Design review: a minibinder against a Pseudomonadaceae DUF2591 protein

The target, a DUF2591 domain-containing protein or one domain of it: MNTLELRGDLLNLFVALALGGVEGQDLRVPFDEWGCGIVYKGSIFSPEKDVALVWPTVMGLRISTTDVGDGRWMVTLPAPSDRHSTPLPPIYCTNPLAAYRHAIVWSVFGPTVPDTLETRLFGVVNLEGYNLDFA

The 74-residue starting binder: QPVDVPAVRRRSREIMVDVFGGQVSDQDEFLRAFDRIFDESMAIARASGSPKALRIFARDLLYGMHAEVKRLNQ

Folding the sequences together gives this model.
Amino acid sequence: MNTLELRGDLLNLFVALALGGVEGQDLRVPFDEWGCGIVYKGSIFSPEKDVALVWPTVMGLRISTTDVGDGRWMVTLPAPSDRHSTPLPPIYCTNPLAAYRHAIVWSVFGPTVPDTLETRLFGVVNLEGYNLDFA
Amino acid sequence: QPVDVPAVRRRSREIMVDVFGGQVSDQDEFLRAFDRIFDESMAIARASGSPKALRIFARDLLYGMHAEVKRLNQ
């Protein structure tokens, strides 16, 4: 799946995975056939609503937020030191919290993410249908 | 197919115990809250007439239980 096309709780899932979450341990995907949310470290994980969930990671990755006027922000991730990794294109947005999620996922997975997840309760889940109804 | 409410309740209970049960010391209060929030969320979802009623139910149950667990731990 394309990293920058991830939305909603599917994006939040990959943020939790990028933070080192392990499904069946500190990460839960409850009601997988109904696709309704992500629980990470015992709480509903929505970093677009609560930056504290990811702020140490944003700082550690040196993700930059620049005021570019007209109510817009530019969010950037420093170029990787590994010459085999694709740099993140700048993200233009009205809410930087939304863009931090894509930047964090990109820092670990690059331009694409897996389309399946092995779960403790449900086996291998196909993620392409998982959050299509969540914007 | 009509929703098998008892089966959905059993599965939903197992999931909520797995996800949140370890965070609550008073298990009886947790399970009473589960049954209340389940009934409320299921009633709203069934009244919706939506083809996505079970997805709406599952989200309402998950968020309702999360809020209740936080309240129980205050």
């Amino acid at each position: 799946m394309n990293t920058l096309e991830l939305r909603g709780d599917l994006l939040n899932l990959f943020v939790a995975l990028a933070l080192g979450g392990v499904e069946g341990q500190d990460l839960r995907v409850p009601f997988d056939e109904w696709g309704c949310g992500i629980v990470y470290k015992g709480s509903i994980f929505s970093p677009e609503k609560d930056v504290a969930l990811v702020w140490p990671t944003v700082m550690g990755l040196r993700i930059s937020t620049t005021d570019v006027g007209d109510g817009r922000w530019m969010v950037t991730l420093p170029a990787p030191s590994d010459r085999h990794s694709t740099p993140l294109p700048p993200i233009y947005c009205t809410n930087p919290l939304a863009a931090y999620r894509h930047a964090i996922v990109w820092s670990v997975f690059g331009p694409t993410v897996p389309d399946t997840l092995e779960t403790r309760l449900f086996g291998v889940v196909n993620l392409e249908g998982y959050n299509l109804d969540f914007a | 197919q009509p929703v098998d409410v008892p089966a959905v309740r059993r599965r939903s209970r197992e999931i909520m115990v797995d996800v949140f049960g370890g965070q609550v010391s008073d298990q009886d209060e947790f399970l009473r809250a589960f049954d209340r929030i389940f009934d409320e969320s299921m009633a709203i979802a069934r009244a919706s007439g939506s083809p996505k009623a079970l997805r709406i139910f599952a989200r309402d149950l998950l968020y309702g239980m999360h809020a209740e667990v936080k309240r129980l731990n205050q």

The site consisted mostly of target loops. Binder helices 1 and 3 covered a largely hydrophobic stretch including target P30, F31, W34, C36, V39 and I44, with salt bridges to target R28, E33, R120 and D133. All structures and effects on binding here were computed, not measured. Each variant was built from the best design so far, called the reference, and compared with it. Swaps always name binder residues.

1. I15M replaced a helix 1 isoleucine that lay against target P30 and F31. It was predicted to be harmless but no improvement, and was not kept. Methionine retained those contacts and reached target F122, while binder V8 settled against target W34. Either hydrophobic side chain apparently suited this spot.

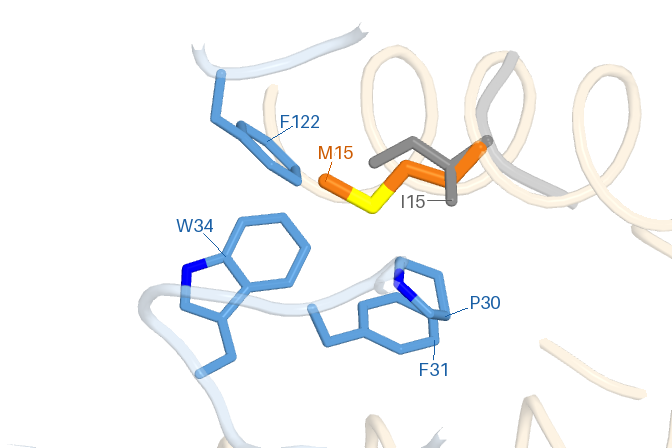
I15M beside target P30, F31, W34 and F122, with the old side chain gray, the new one orange and the target blue. Each close-up shows one of several predicted models, with close polar atoms joined by dashes; some don't hold up in repeat predictions, and the text doesn't count them.

2. V8T+D18Q+A58E+L62K changed helices 1 and 3. V8 had grazed target W34, and D18 had formed salt bridges with target R28 and R120. A58 had rested on target F31, W34 and C36, and L62 on target P30 and G37. Predicted binding was far weaker, with no reliable placement of the binder. Charges facing a hydrophobic surface and the loss of salt bridges were both plausible causes.

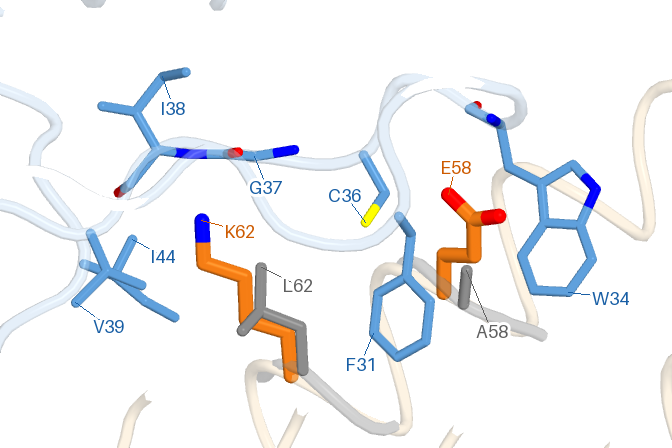
L62K and A58E, overlaid on the reference pose, near target F31, W34, C36, G37, V39 and I44.

3. D18P altered only the helix 1 aspartate paired with target R28 and R120. The variant ranked far lower, and its position on the target was uncertain. Proline removes both the negative charge and a backbone hydrogen bond that a helix needs, so either loss could have been responsible.

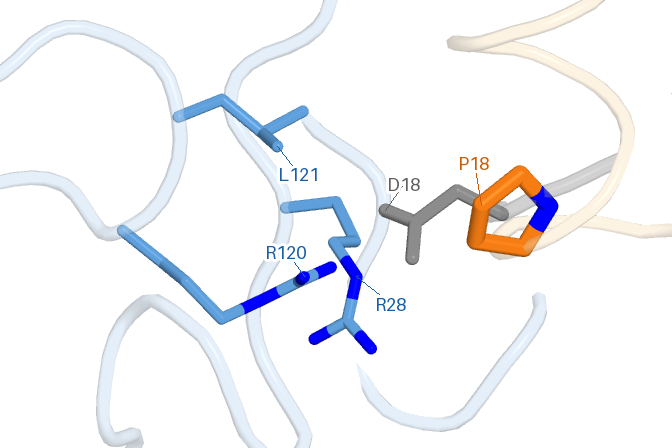
D18P, overlaid on the reference pose, near target R28, R120 and L121.

4. F20L exchanged the helix 1 ring touching target V39 for a smaller, branched side chain. This was predicted to weaken binding, and no dependable pose emerged. Leucine may have filled the space less well, either against the target or within the binder.

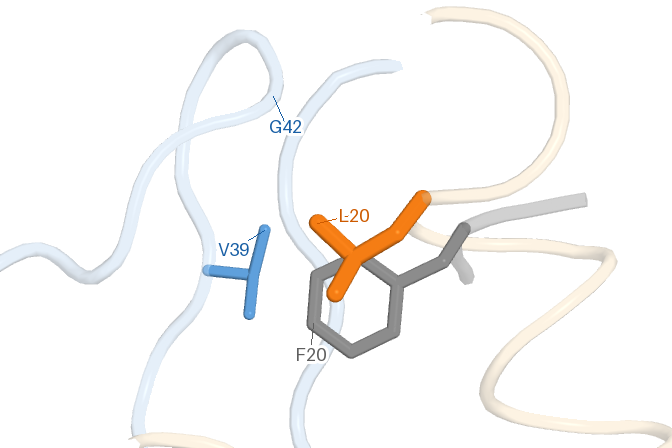
F20L with target V39 and G42.

5. V8L+V19I enlarged two helix 1 valines, the first at the fringe of target W34 and the second against target R28, P30 and V39. The pair came out ahead in the prediction and became the reference. L8 made firm contact with the tryptophan, I19 kept the same partners, and binder R59 gained contact with target C36. The added bulk probably improved the fit, though this variant could not separate the swaps.

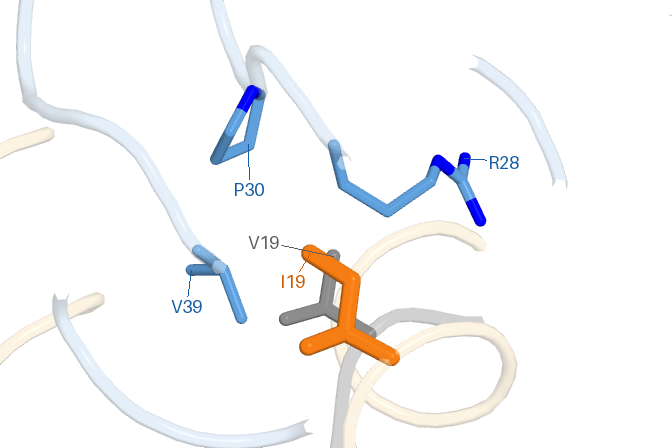
V19I with target R28, P30 and V39.

6. S12L put a larger, hydrophobic residue in place of the helix 1 serine next to target F31. The swap was predicted to be harmful and was dropped. Leucine still touched that ring, and binder R59 picked up target F134. These contacts did not explain the decline.

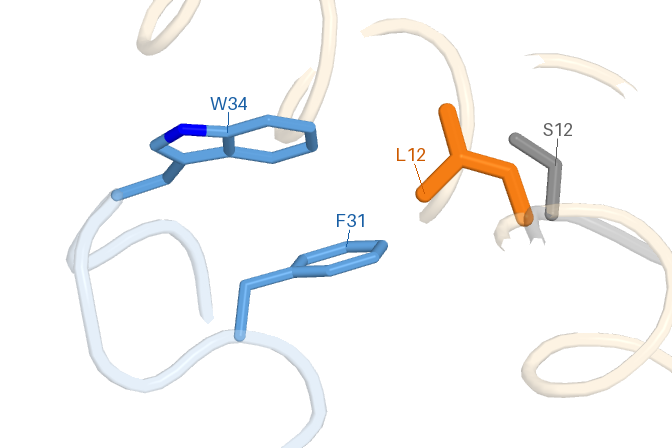
S12L with target F31 and W34.

7. L8V shortened the leucine lying against target W34, while I19 stayed. Predicted binding was weaker, so L8 remained. Valine made no lasting target contact, although binder R59 again reached target F134. This isolated a benefit from leucine, most likely its longer reach, but left the value of I19 unsettled.

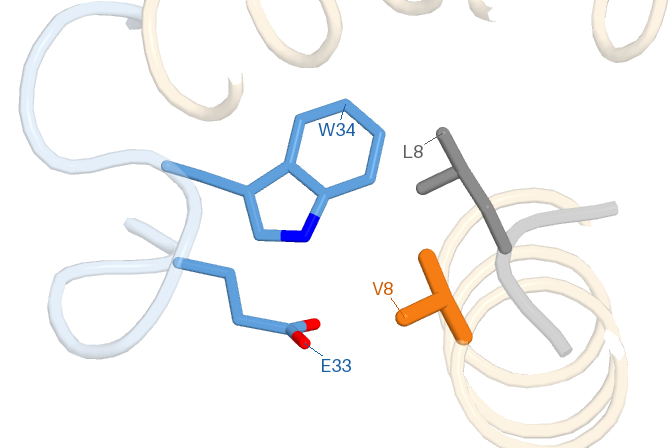
L8V with target E33 and W34.

8. A58G removed the helix 3 methyl group nestled among target F31, W34 and C36. The variant ranked level with the reference and was not adopted. Glycine only brushed target F31 and C36, and binder R59 and L62 lost contact with that cysteine. Those contacts seemed dispensable in this pose.

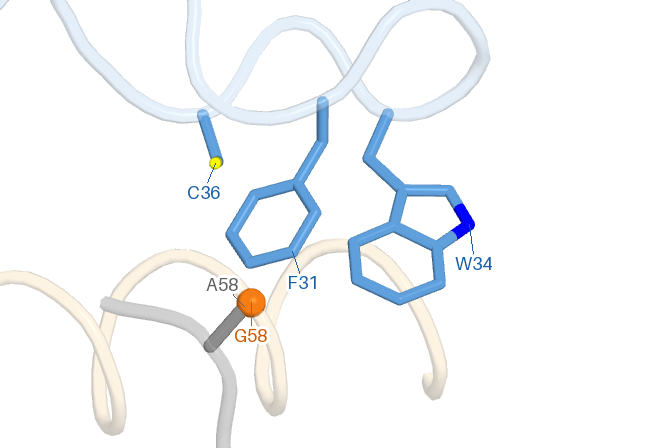
A58G with target F31, W34 and C36.

9. Q1G+P6A+S12L+H66N combined swaps at the N-terminus and in helices 1 and 3. Q1 and P6 had no lasting target partners, S12 had touched target F31, and H66 had leaned on target S43 and I44. The set was predicted to strengthen binding and became the reference. N66 hydrogen-bonded to the backbone of target I44, and L12 met target F31 and W34, while G1 and A6 stayed clear. Binder L62 gained target F31 as binder I15 lost it. An amide suits exposed loop backbone, so N66 may have helped, but no swap could be credited individually. S12L, unfavorable alone, was at least tolerated in this company.

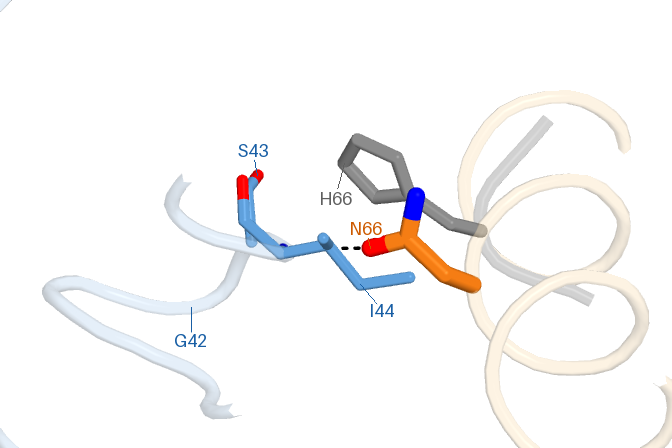
H66N with target G42, S43 and I44.

10. G22A added a methyl group at a helix 1 position with no lasting target contact. It ranked higher and was carried forward. Alanine did not engage the target either, but the pose shifted. Binder G1 and D4 hydrogen-bonded to the backbone of target N131, and D4 also met target Y130. Binder L12 left target W34, and binder I15 left target P30 and L121. Alanine favors helices more than glycine does, so it may have acted through the binder's shape.

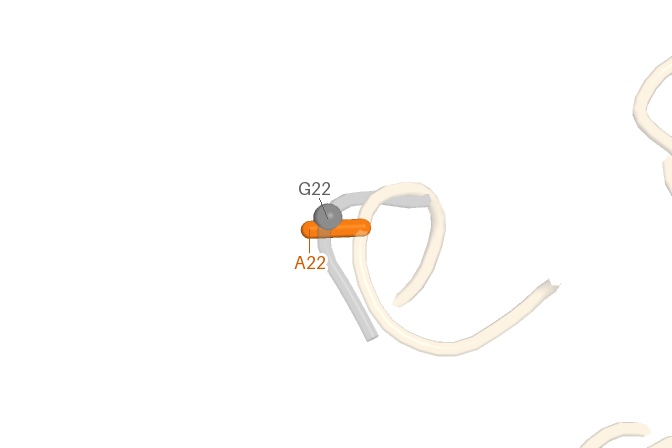
G22A, with no target residue close enough to be drawn.

11. D4E+L62H changed both ends of the interface. In helix 1, D4 had touched target Y130 and hydrogen-bonded to the backbone of target N131. In helix 3, L62 had sat among target P30, G37, V39 and I44. The pair fell far behind in the prediction and could not be placed reliably. Glutamate may have overshot the hydrogen bond, or histidine's polar ring may have fitted poorly in the hydrophobic patch.

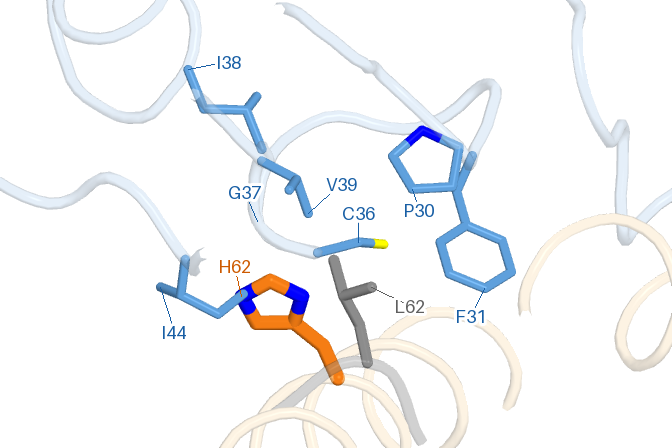
L62H, overlaid on the reference pose, near target P30, F31, G37, V39 and I44.

12. I15N+I19M+R55N+A58S altered helices 1 and 3. I15 had contacted target V124 and V125, I19 target R28, P30 and V39, and A58 target F31 and C36. R55 had formed a salt bridge with target E33 and a hydrogen bond to the backbone of target W34. Predicted binding was much weaker, and the pose was unresolved. Losing the charge and making hydrophobic contacts polar could both have contributed.

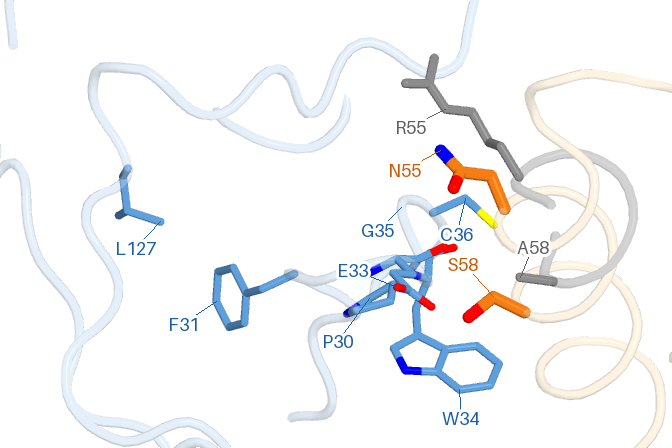
R55N and A58S with target F31, E33, W34, G35 and C36.

13. A58G+E68W paired two helix 3 swaps. A58 had touched target F31 and C36, whereas E68 had no lasting partner on the target. The combination was predicted to be very harmful, leaving no trustworthy pose. The earlier tolerance of A58G cast suspicion on the tryptophan, although the pose had shifted since then.

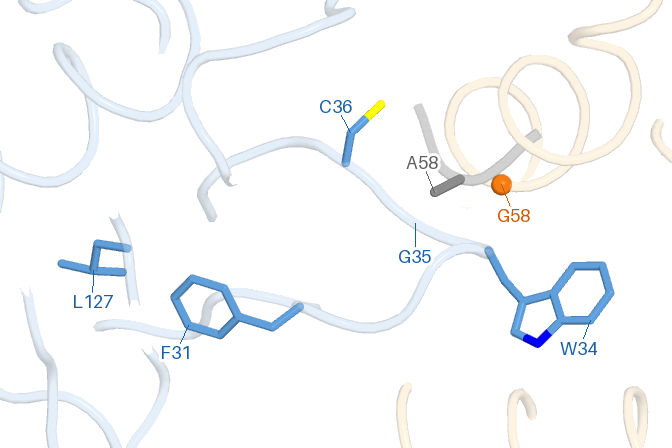
A58G with target F31, W34, G35, C36 and L127.

14. E29A+E68W replaced glutamates in helices 2 and 3, neither in steady contact with the target. This variant ranked far lower, without a well-defined pose. Interface contacts offered no explanation. E68W was shared with the previous variant and may have disturbed the binder's fold, but it was never tested alone.

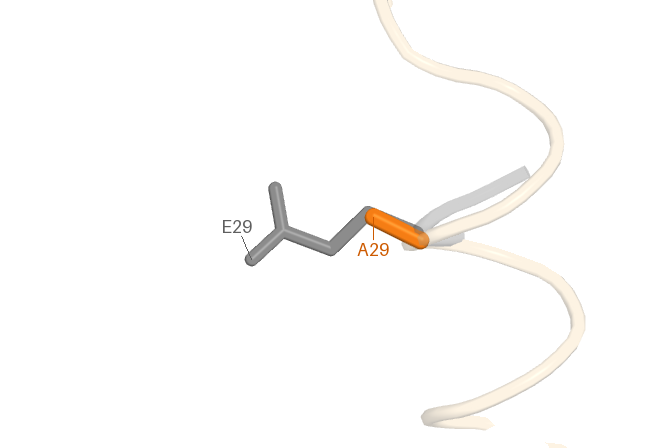
E29A, overlaid on the reference pose, with no target residue close enough to be drawn.

15. L8I+N66A changed the helix 1 leucine seated among target L127, Y130 and L132, and the helix 3 asparagine bonded to the backbone of target I44. The pair was predicted to weaken binding greatly. The pose shifted, leaving I8 just skimming target W34, while A66 touched target I44 without the hydrogen bond. Binder G1 and D4 lost their bonds to target N131. Gains elsewhere, including a salt bridge from binder D18 to target R120, did not compensate. Isoleucine's different branching, the missing amide, or both may have unseated the binder.

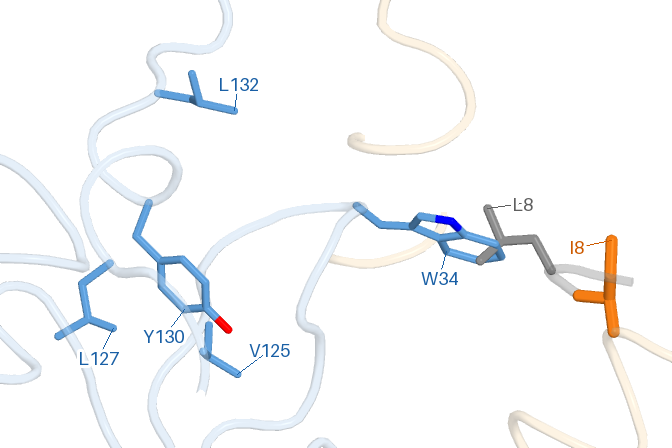
L8I with target W34, V125, L127, Y130 and L132.

16. Q23N+N66L changed amides in helices 1 and 3 that had hydrogen-bonded to the backbone of target G42 and I44, respectively. The variant came out far behind in the prediction, with no convincing placement. Asparagine may have been too short to replace glutamine, and leucine's side chain cannot form hydrogen bonds.

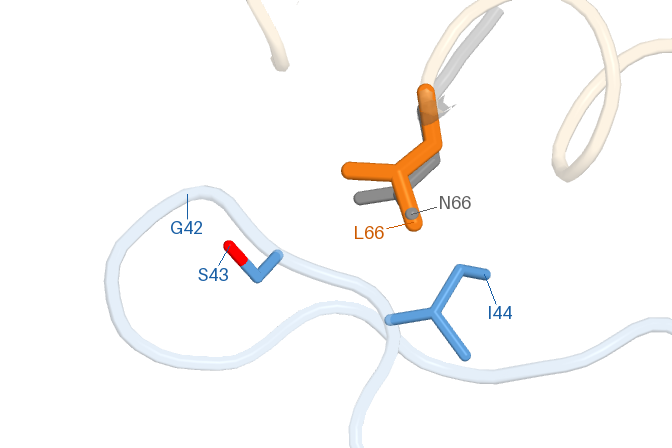
N66L, overlaid on the reference pose, near target G42, S43 and I44.

The best design was variant 10, carrying Q1G+P6A+V8L+S12L+V19I+G22A+H66N. It ranked far above the start and had a confidently predicted interface.

Its sequence: GPVDVAALRRRLREIMVDIFGAQVSDQDEFLRAFDRIFDESMAIARASGSPKALRIFARDLLYGMNAEVKRLNQ

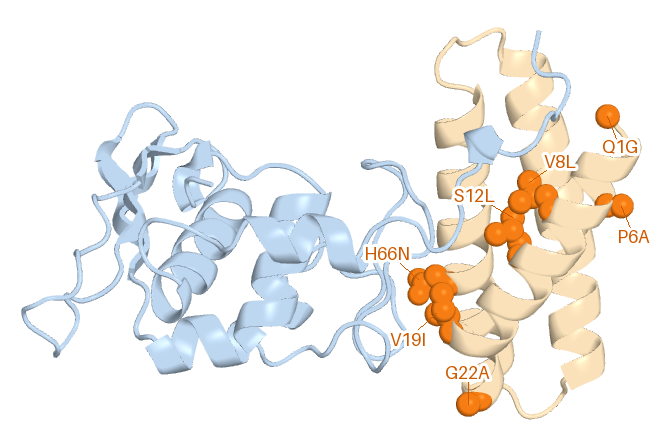
The final complex, with the target pale blue, the binder pale orange and side chains that differ from the start as orange spheres.

The predictions favored hydrophobic coverage of two target regions. Around target P30, F31, C36 and V39, the binder used L12, I19, a small residue at 58 and L62. From target V124 to F134, it used L8, I15, M42, L54 and F57, the last three untested. Leucine at 8 outperformed valine, and alanine at 22 outperformed glycine without touching the target.

The favored polar contacts were binder D18 with target R28, binder R55 with target E33, and backbone hydrogen bonds from binder D4, Q23 and N66 to target N131, G42 and I44. The predictions argued against proline at 18 and leucine at 20. On evidence from combined swaps only, they also discouraged polar or charged residues at 15, 58 and 62, tryptophan at 68, and giving up the amide at 66.